# Designing a minibinder against a Rhizobium DUF982 protein

The binder covers a mostly helical surface of a DUF982 domain-containing protein from an unclassified Rhizobium. There, a nonpolar patch of isoleucine, leucine and cysteine lies among histidine, methionine and charged side chains.

The target sequence, possibly one domain of the full protein: MGEVVAVQMKAHWSMPVSITTPQRLIKVVRGPEEAHAALMHAWPDGVHRDRFLSAKRACIAALCGRQTPQYARTMFVYACQEARIPYREGNLPL

The starting design, a 65-residue minibinder: QEEENAFTNPNPNTTDDIIRAMIEFAKKLIKYILEAAESGDDEAAKHYLSLLEDVLDLIKEALKN

Modelled complex:
């Protein structure tokens, strides 16, 4: 009897955030773990400022269960604005 | 600067509660790193280690306050 283990290790946002990386690749960010990875690996050099740091903290706090995933999403969007990273909130399936 | 802002933390917790939560998450990350190392998955181990380093930095910052 194969049982699918429901591994809900990360909370996913109901509305993802798609970003365009500095390498011009589209990355769909669906929750705090993916957002943290984007902040660590897809962010432009020289734009690690207040909102970048707040987003990293919020993503870690959400992963630790100390903050809501939605708050981490809000902070991630602010970090995109600060870094001038093109983004689209996932209210469009395209 | 500004007073502590409830909007930045809708369920405000003490600094100790936040540090304890980060420590528990770090323990999970260490377990994932060990599992990745045992299976030879170096990419997963590097990923979890990078995340752990950030968590430890945040714990250090919280302990300075």
């Amino acid at each position: 009897m194969g049982e699918v283990v429901a591994v809900q290790m990360k909370a996913h946002w109901s509305m993802p955030v798609s970003i365009t990386t500095p390498q011009r690749l589209i990355k769909v960010v669906r929750g705090p773990e993916e957002a943290h990875a984007a902040l660590m690996h897809a962010w432009p050099d020289g734009v690690h400022r207040d909102r970048f740091l707040s987003a990293k903290r919020a993503c870690i706090a959400a992963l630790c269960g100390r903050q809501t995933p939605q708050y981490a999403r809000t902070m991630f969007v602010y970090a995109c604005q600060e870094a001038r990273i093109p983004y689209r909130e996932g209210n469009l399936p395209l | 600067q500004e007073e502590e802002n409830a909007f930045t933390n809708p369920n405000p917790n003490t600094t100790d509660d936040i540090i304890r939560a980060m420590i528990e998450f770090a323990k999970k990350l260490i377990k994932y790193i060990l599992e990745a190392a045992e299976s030879g998955d170096d990419e997963a181990a590097k990923h979890y280690l990078s995340l752990l380093e950030d968590v430890l930095d945040l714990i250090k910052e919280a302990l300075k306050n």

On the binder's first helix, Ala21, Met22 and Phe25 together cover target Ile60, Leu63, Cys64 and Arg66, while Tyr32 meets target Met9. On its second helix, His47, Leu51, Asp54, Val55 and Leu58 run across target Glu33, His36, Met40, Lys56, Arg57 and Ile60.

All structures and binding outcomes here come from a prediction model, not from measurement. Each design is compared with the working design, the best binder so far.

## 1. Position 54

With leucine in place of Asp54, the design ranks worse. The aspartate, on the second helix, hydrogen-bonds to target His36, forms a salt bridge with Lys56 and touches Met40. Leucine can make neither polar interaction, a likely cause, although the variant has no reliable pose to inspect. Asp54 stays.

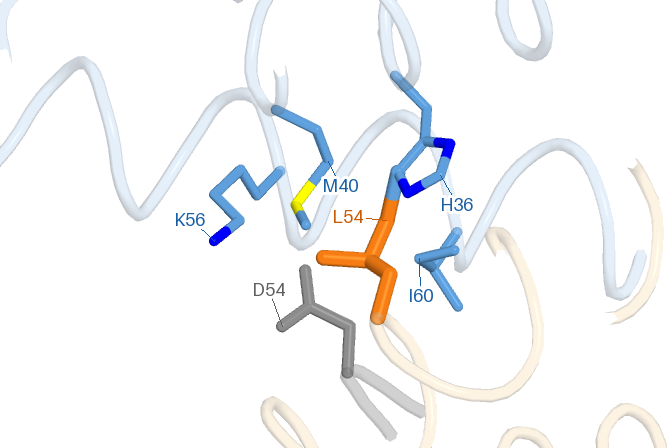
Leucine (orange) in place of Asp54 (gray), with target His36, Met40, Lys56 and Ile60 in blue. Throughout, dashed lines are the polar contacts of just the one model drawn; a bond that most other predictions lack is treated as absent in the text.

## 2. Position 21

Tryptophan in place of Ala21 is predicted to weaken binding. Alanine's methyl group, on the first helix, rests against target Arg66. A bulky indole may not fit there, but the model cannot place this variant with confidence. The starting design is retained.

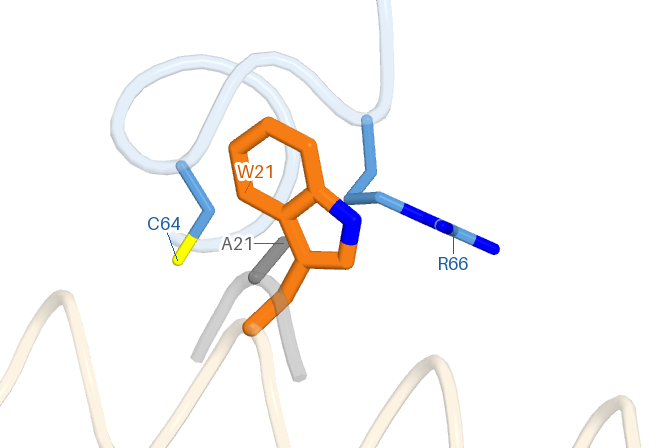
Tryptophan in place of Ala21, beside target Cys64 and Arg66.

## 3. Position 25

Leucine in place of Phe25 is superior by the score. Like phenylalanine, it lies against target Leu63 and Cys64, and binder Leu51 now reaches Leu63 too. The smaller side chain may let both helices settle around this nonpolar patch. Leu25 enters the working design.

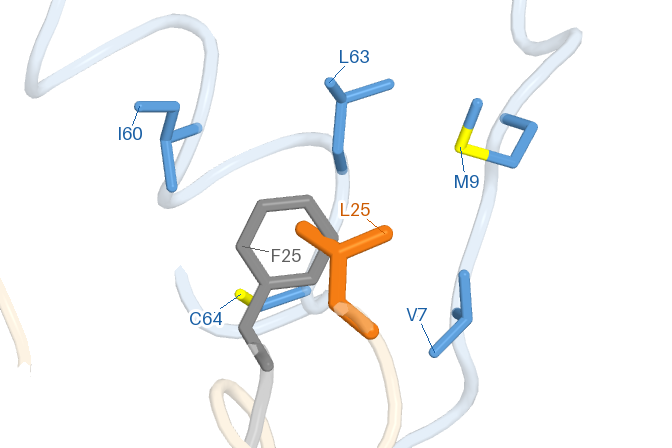
Leucine in place of Phe25, near target Ile60, Leu63 and Cys64.

## 4. Positions 25 and 51

Histidine in place of Leu25, together with tyrosine in place of Leu51, ranks far worse. The two leucines share target Leu63, with Leu25 also touching Cys64 and Leu51 touching His36 and Ile60. Larger, more polar rings plausibly disrupt this cluster, but no dependable pose emerges and their effects cannot be separated. Both leucines stay.

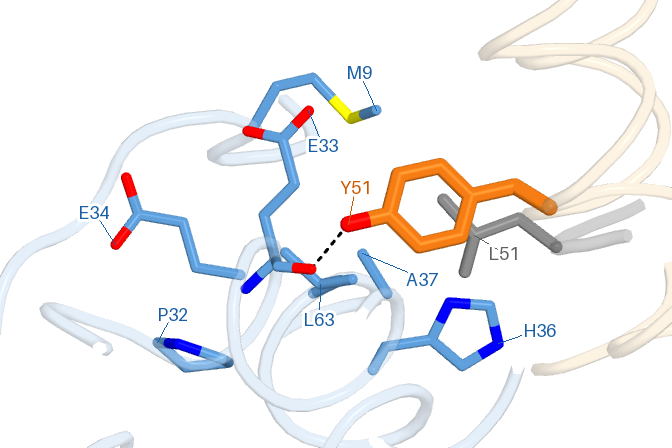
Tyrosine in place of Leu51, near target Glu33, His36, Ala37 and Leu63.

## 5. Positions 25 and 48

The design with methionine in place of Leu25 and leucine in place of Tyr48 is inferior by the score. Leu25 sits on target Leu63 and Cys64, whereas Tyr48, on the second helix, only grazes target Met9 and Glu33. Methionine keeps the nonpolar character but is more flexible than leucine. The new pose is uncertain and either substitution could be responsible, so neither is kept.

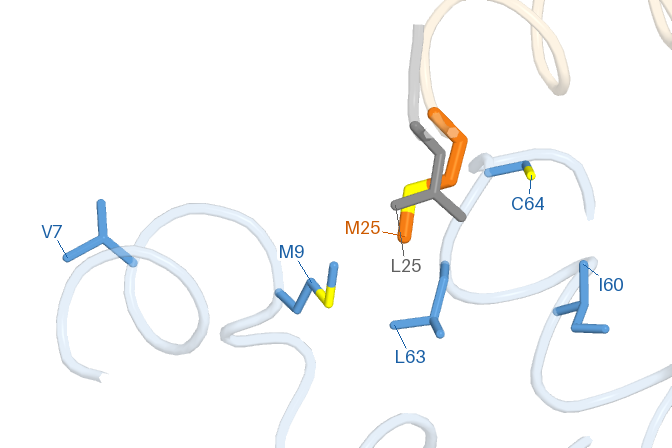
Methionine in place of Leu25, near target Met9, Leu63 and Cys64.

## 6. Position 17

Alanine in place of Asp17 leaves the ranking about the same. Both side chains, on the first helix, just brush target Arg66. The pose shifts and binder Leu29 gains a contact with target Met9, without a net benefit. The aspartate's charge seems to matter little despite the nearby arginine. The working design keeps Asp17.

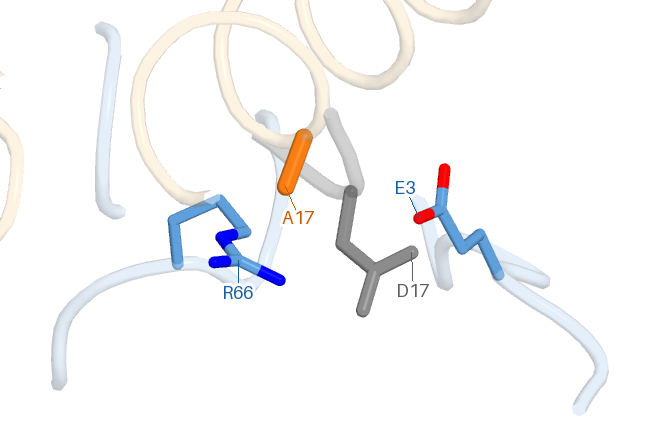
Alanine in place of Asp17, with target Glu3 and Arg66.

## 7. Position 51

Glutamine in place of Leu51 is predicted to weaken binding greatly. Leucine nestles among target His36, Ile60 and Leu63, whereas the variant finds no convincing placement. An amide is costly to bury without hydrogen-bond partners, which probably makes it a poor match for this largely nonpolar spot. Leu51 remains.

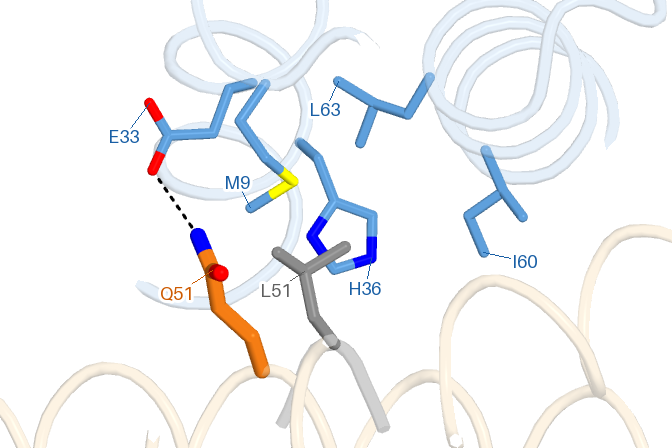
Glutamine in place of Leu51, among target His36, Ile60 and Leu63.

## 8. Position 32

With arginine in place of Tyr32, the design is roughly level by the score. The tyrosine, on the first helix, leans on target Met9, which arginine only skims. Loosening that contact appears to cost little in this setting. With nothing gained, Tyr32 stays.

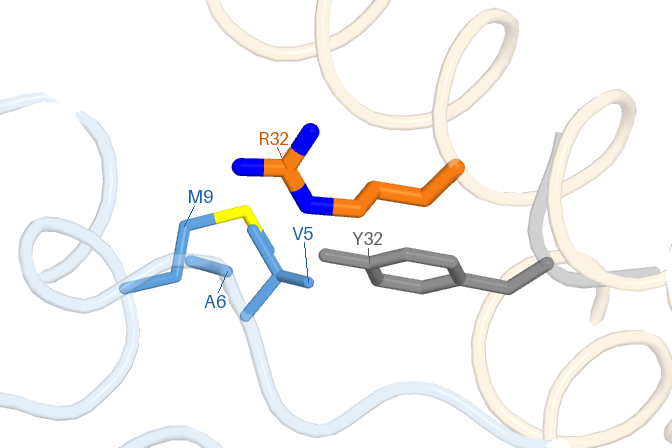
Arginine in place of Tyr32, beside target Val5, Ala6 and Met9.

## 9. Positions 51 and 55

Combining glycine in place of Leu51 with threonine in place of Val55 gives a design far inferior by the score. Both original residues touch target Ile60, and Leu51 also meets His36 and Leu63. Glycine removes a side chain and tends to destabilize helices, while threonine swaps a methyl for a hydroxyl. Either could explain the loss, and the modelled complex is too uncertain to say more. Both are discarded.

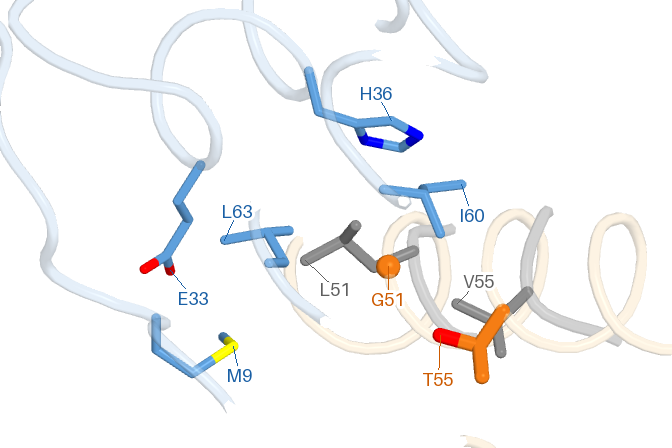
Glycine in place of Leu51 and threonine in place of Val55, laid onto the earlier design's pose near target His36, Ile60 and Leu63.

## 10. Position 55

Methionine in place of Val55 ranks far worse. Valine sits directly against target Ile60, and the variant has no trustworthy pose. Since both side chains are nonpolar, shape is the likelier problem: the longer methionine may hold the helices of binder and target apart. Val55 is retained.

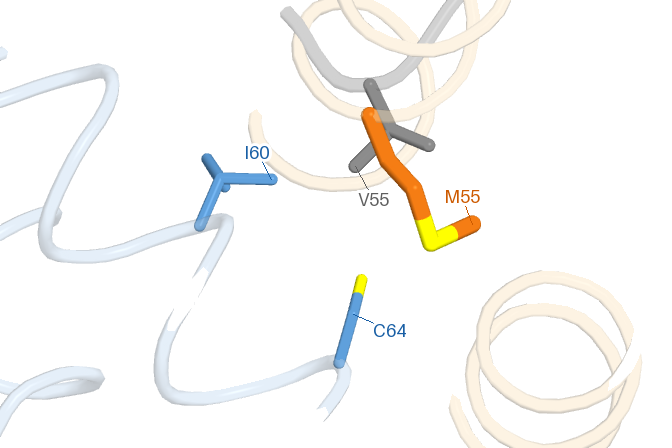
Methionine in place of Val55, beside target Ile60 and Cys64.

## 11. Position 54

Tyrosine in place of Asp54 is predicted to weaken binding sharply. In the working design, aspartate hydrogen-bonds to target His36, pairs with Lys56 and touches Ile60. Tyrosine can also hydrogen-bond, but its hydroxyl sits beyond a large ring, probably too far out to serve the same role. Its contacts cannot be assigned reliably, and it is dropped.

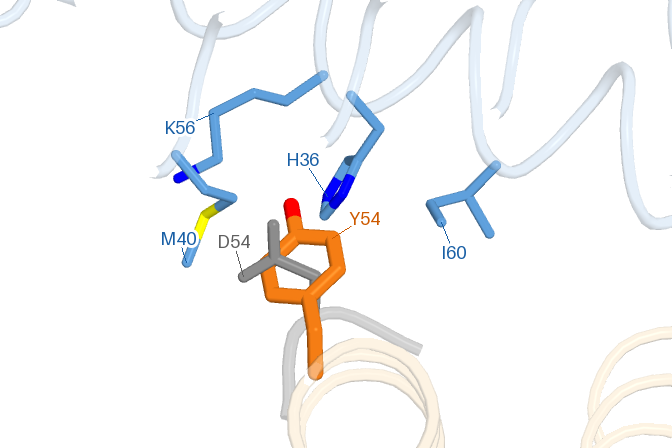
Tyrosine in place of Asp54, with target His36, Met40, Lys56 and Ile60.

## 12. Position 28

Glutamine in place of Lys28 leaves predicted binding essentially unchanged. Either residue, on the first helix, rests against target Val7, suggesting that this contact needs no positive charge. Elsewhere, binder Asp54 loses its packing against target Lys56, with no evident penalty. Lys28 stays.

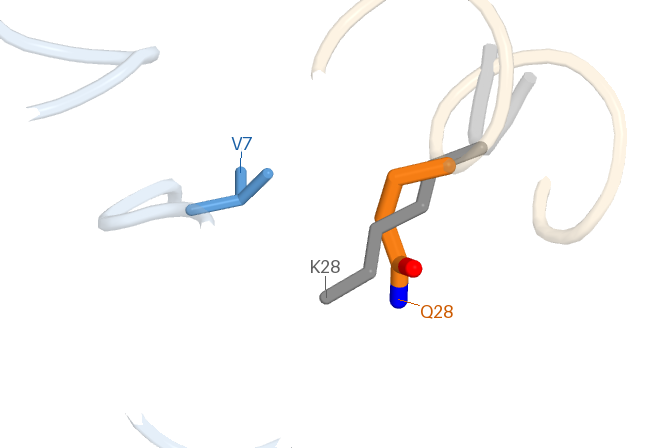
Glutamine in place of Lys28, beside target Val7.

## 13. Positions 18 and 47

With methionine in place of Ile18 and asparagine in place of His47, the design ranks far better. On the first helix, Ile18 touches target Arg66, while Met18 reaches Ala61 as well. On the second, His47 hydrogen-bonds to target Glu33, while Asn47 lies against Ala37 instead.

The pose also shifts, so a longer side chain at one site and a shorter one at the other may help the binder seat itself. Neither substitution can be credited alone, and both join the working design.

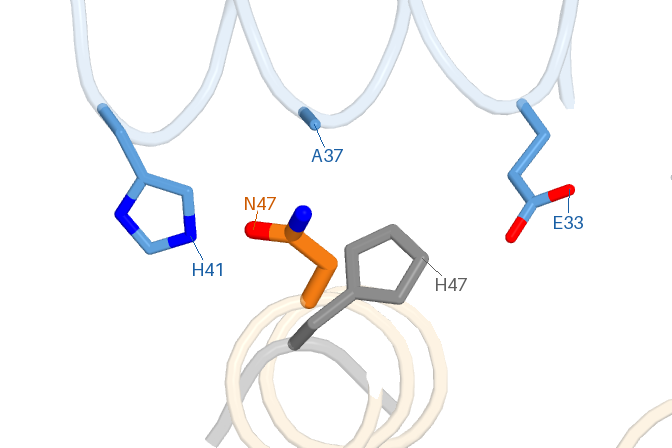
Asparagine in place of His47, with target Glu33, Ala37 and His41.

## 14. Position 29

Phenylalanine in place of Leu29 is far inferior by the score. This first-helix position touches target Met9 either way, but the pose moves. Binder Met18 loses target Ala61, binder Ala21 loses target Arg66, and binder Leu51 loses target Ile60. The ring may act as a wedge, preserving its own contact while prying others loose. Leu29 remains.

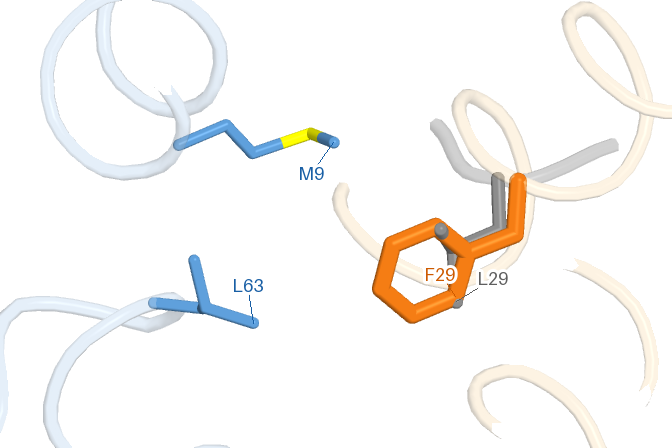
Phenylalanine in place of Leu29, near target Met9 and Leu63.

## 15. Positions 21 and 51

Leucine in place of Ala21, paired with glutamate in place of Leu51, ranks far worse. Ala21 lies against target Cys64 and Arg66, and Leu51 against His36, Ile60 and Leu63. No reliable pose is found for the variant. Crowding at 21 and a buried charge at 51 would both fit the earlier single substitutions, but their shares are unknown. Neither change is carried forward.

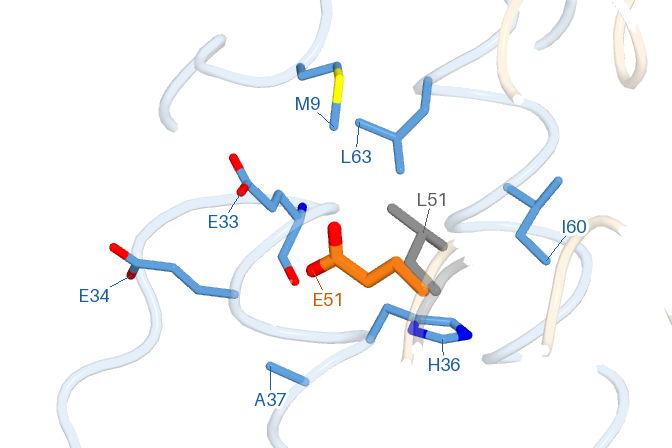
Glutamate in place of Leu51, laid onto the earlier design's pose near target Glu33, His36, Ile60 and Leu63.

## 16. Position 54

Serine in place of Asp54 is predicted to strengthen binding. It keeps the hydrogen bond to target His36 and the packing against His36 and Lys56, while giving up the salt bridge and the Ile60 contact. Read alongside leucine and tyrosine, this suggests that a small hydrogen-bonding side chain matters more here than a negative charge. Ser54 is adopted.

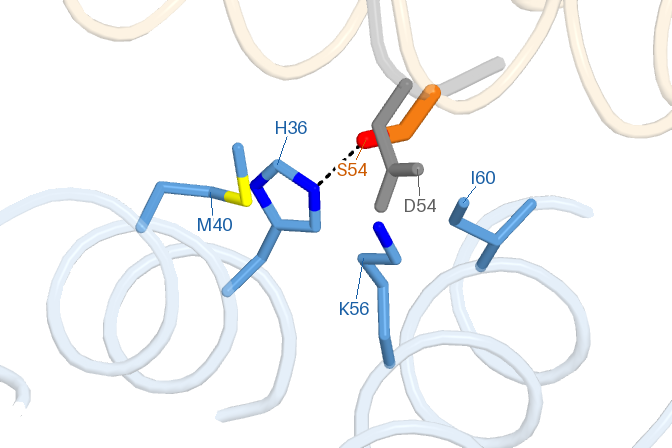
Serine in place of Asp54, with target His36, Met40, Lys56 and Ile60.

## The final design

Design 16 is the best overall, carrying Met18, Leu25, Asn47 and Ser54. It ranks far better than the start, and its interface is predicted with confidence.

Its sequence: QEEENAFTNPNPNTTDDMIRAMIELAKKLIKYILEAAESGDDEAAKNYLSLLESVLDLIKEALKN

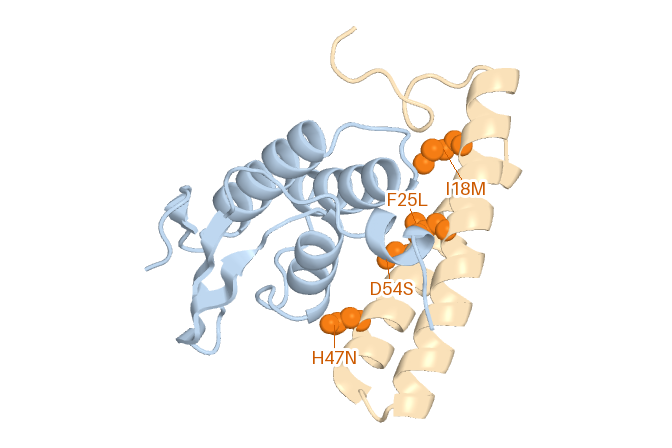
The whole final complex, with the target pale blue, the binder pale orange and side chains that differ from the start as orange spheres.

## What this target wants from a binder

The predictions favor closely fitted aliphatic side chains over target Ile60, Leu63 and Cys64. The clearest evidence is for leucine at binder position 51, compact valine at 55, and leucine rather than phenylalanine at 25. Binder Met22 and Leu58 also cover this patch, though neither is varied.

Beside the patch, they favor a small polar residue at 54 that hydrogen-bonds to target His36. Met18 and Asn47 are favored as a pair: in the final model, the methionine spans target Ala61 and Arg66, and the asparagine joins binder Ser50 in hydrogen-bonding to target His41. Binder positions 17, 28 and 32 each tolerate the one alternative tried.

The substitutions to avoid, by these predictions, are a polar residue at 51, a longer chain at 55, a nonpolar or bulky residue at 54, and large aromatic rings at 21 or 29.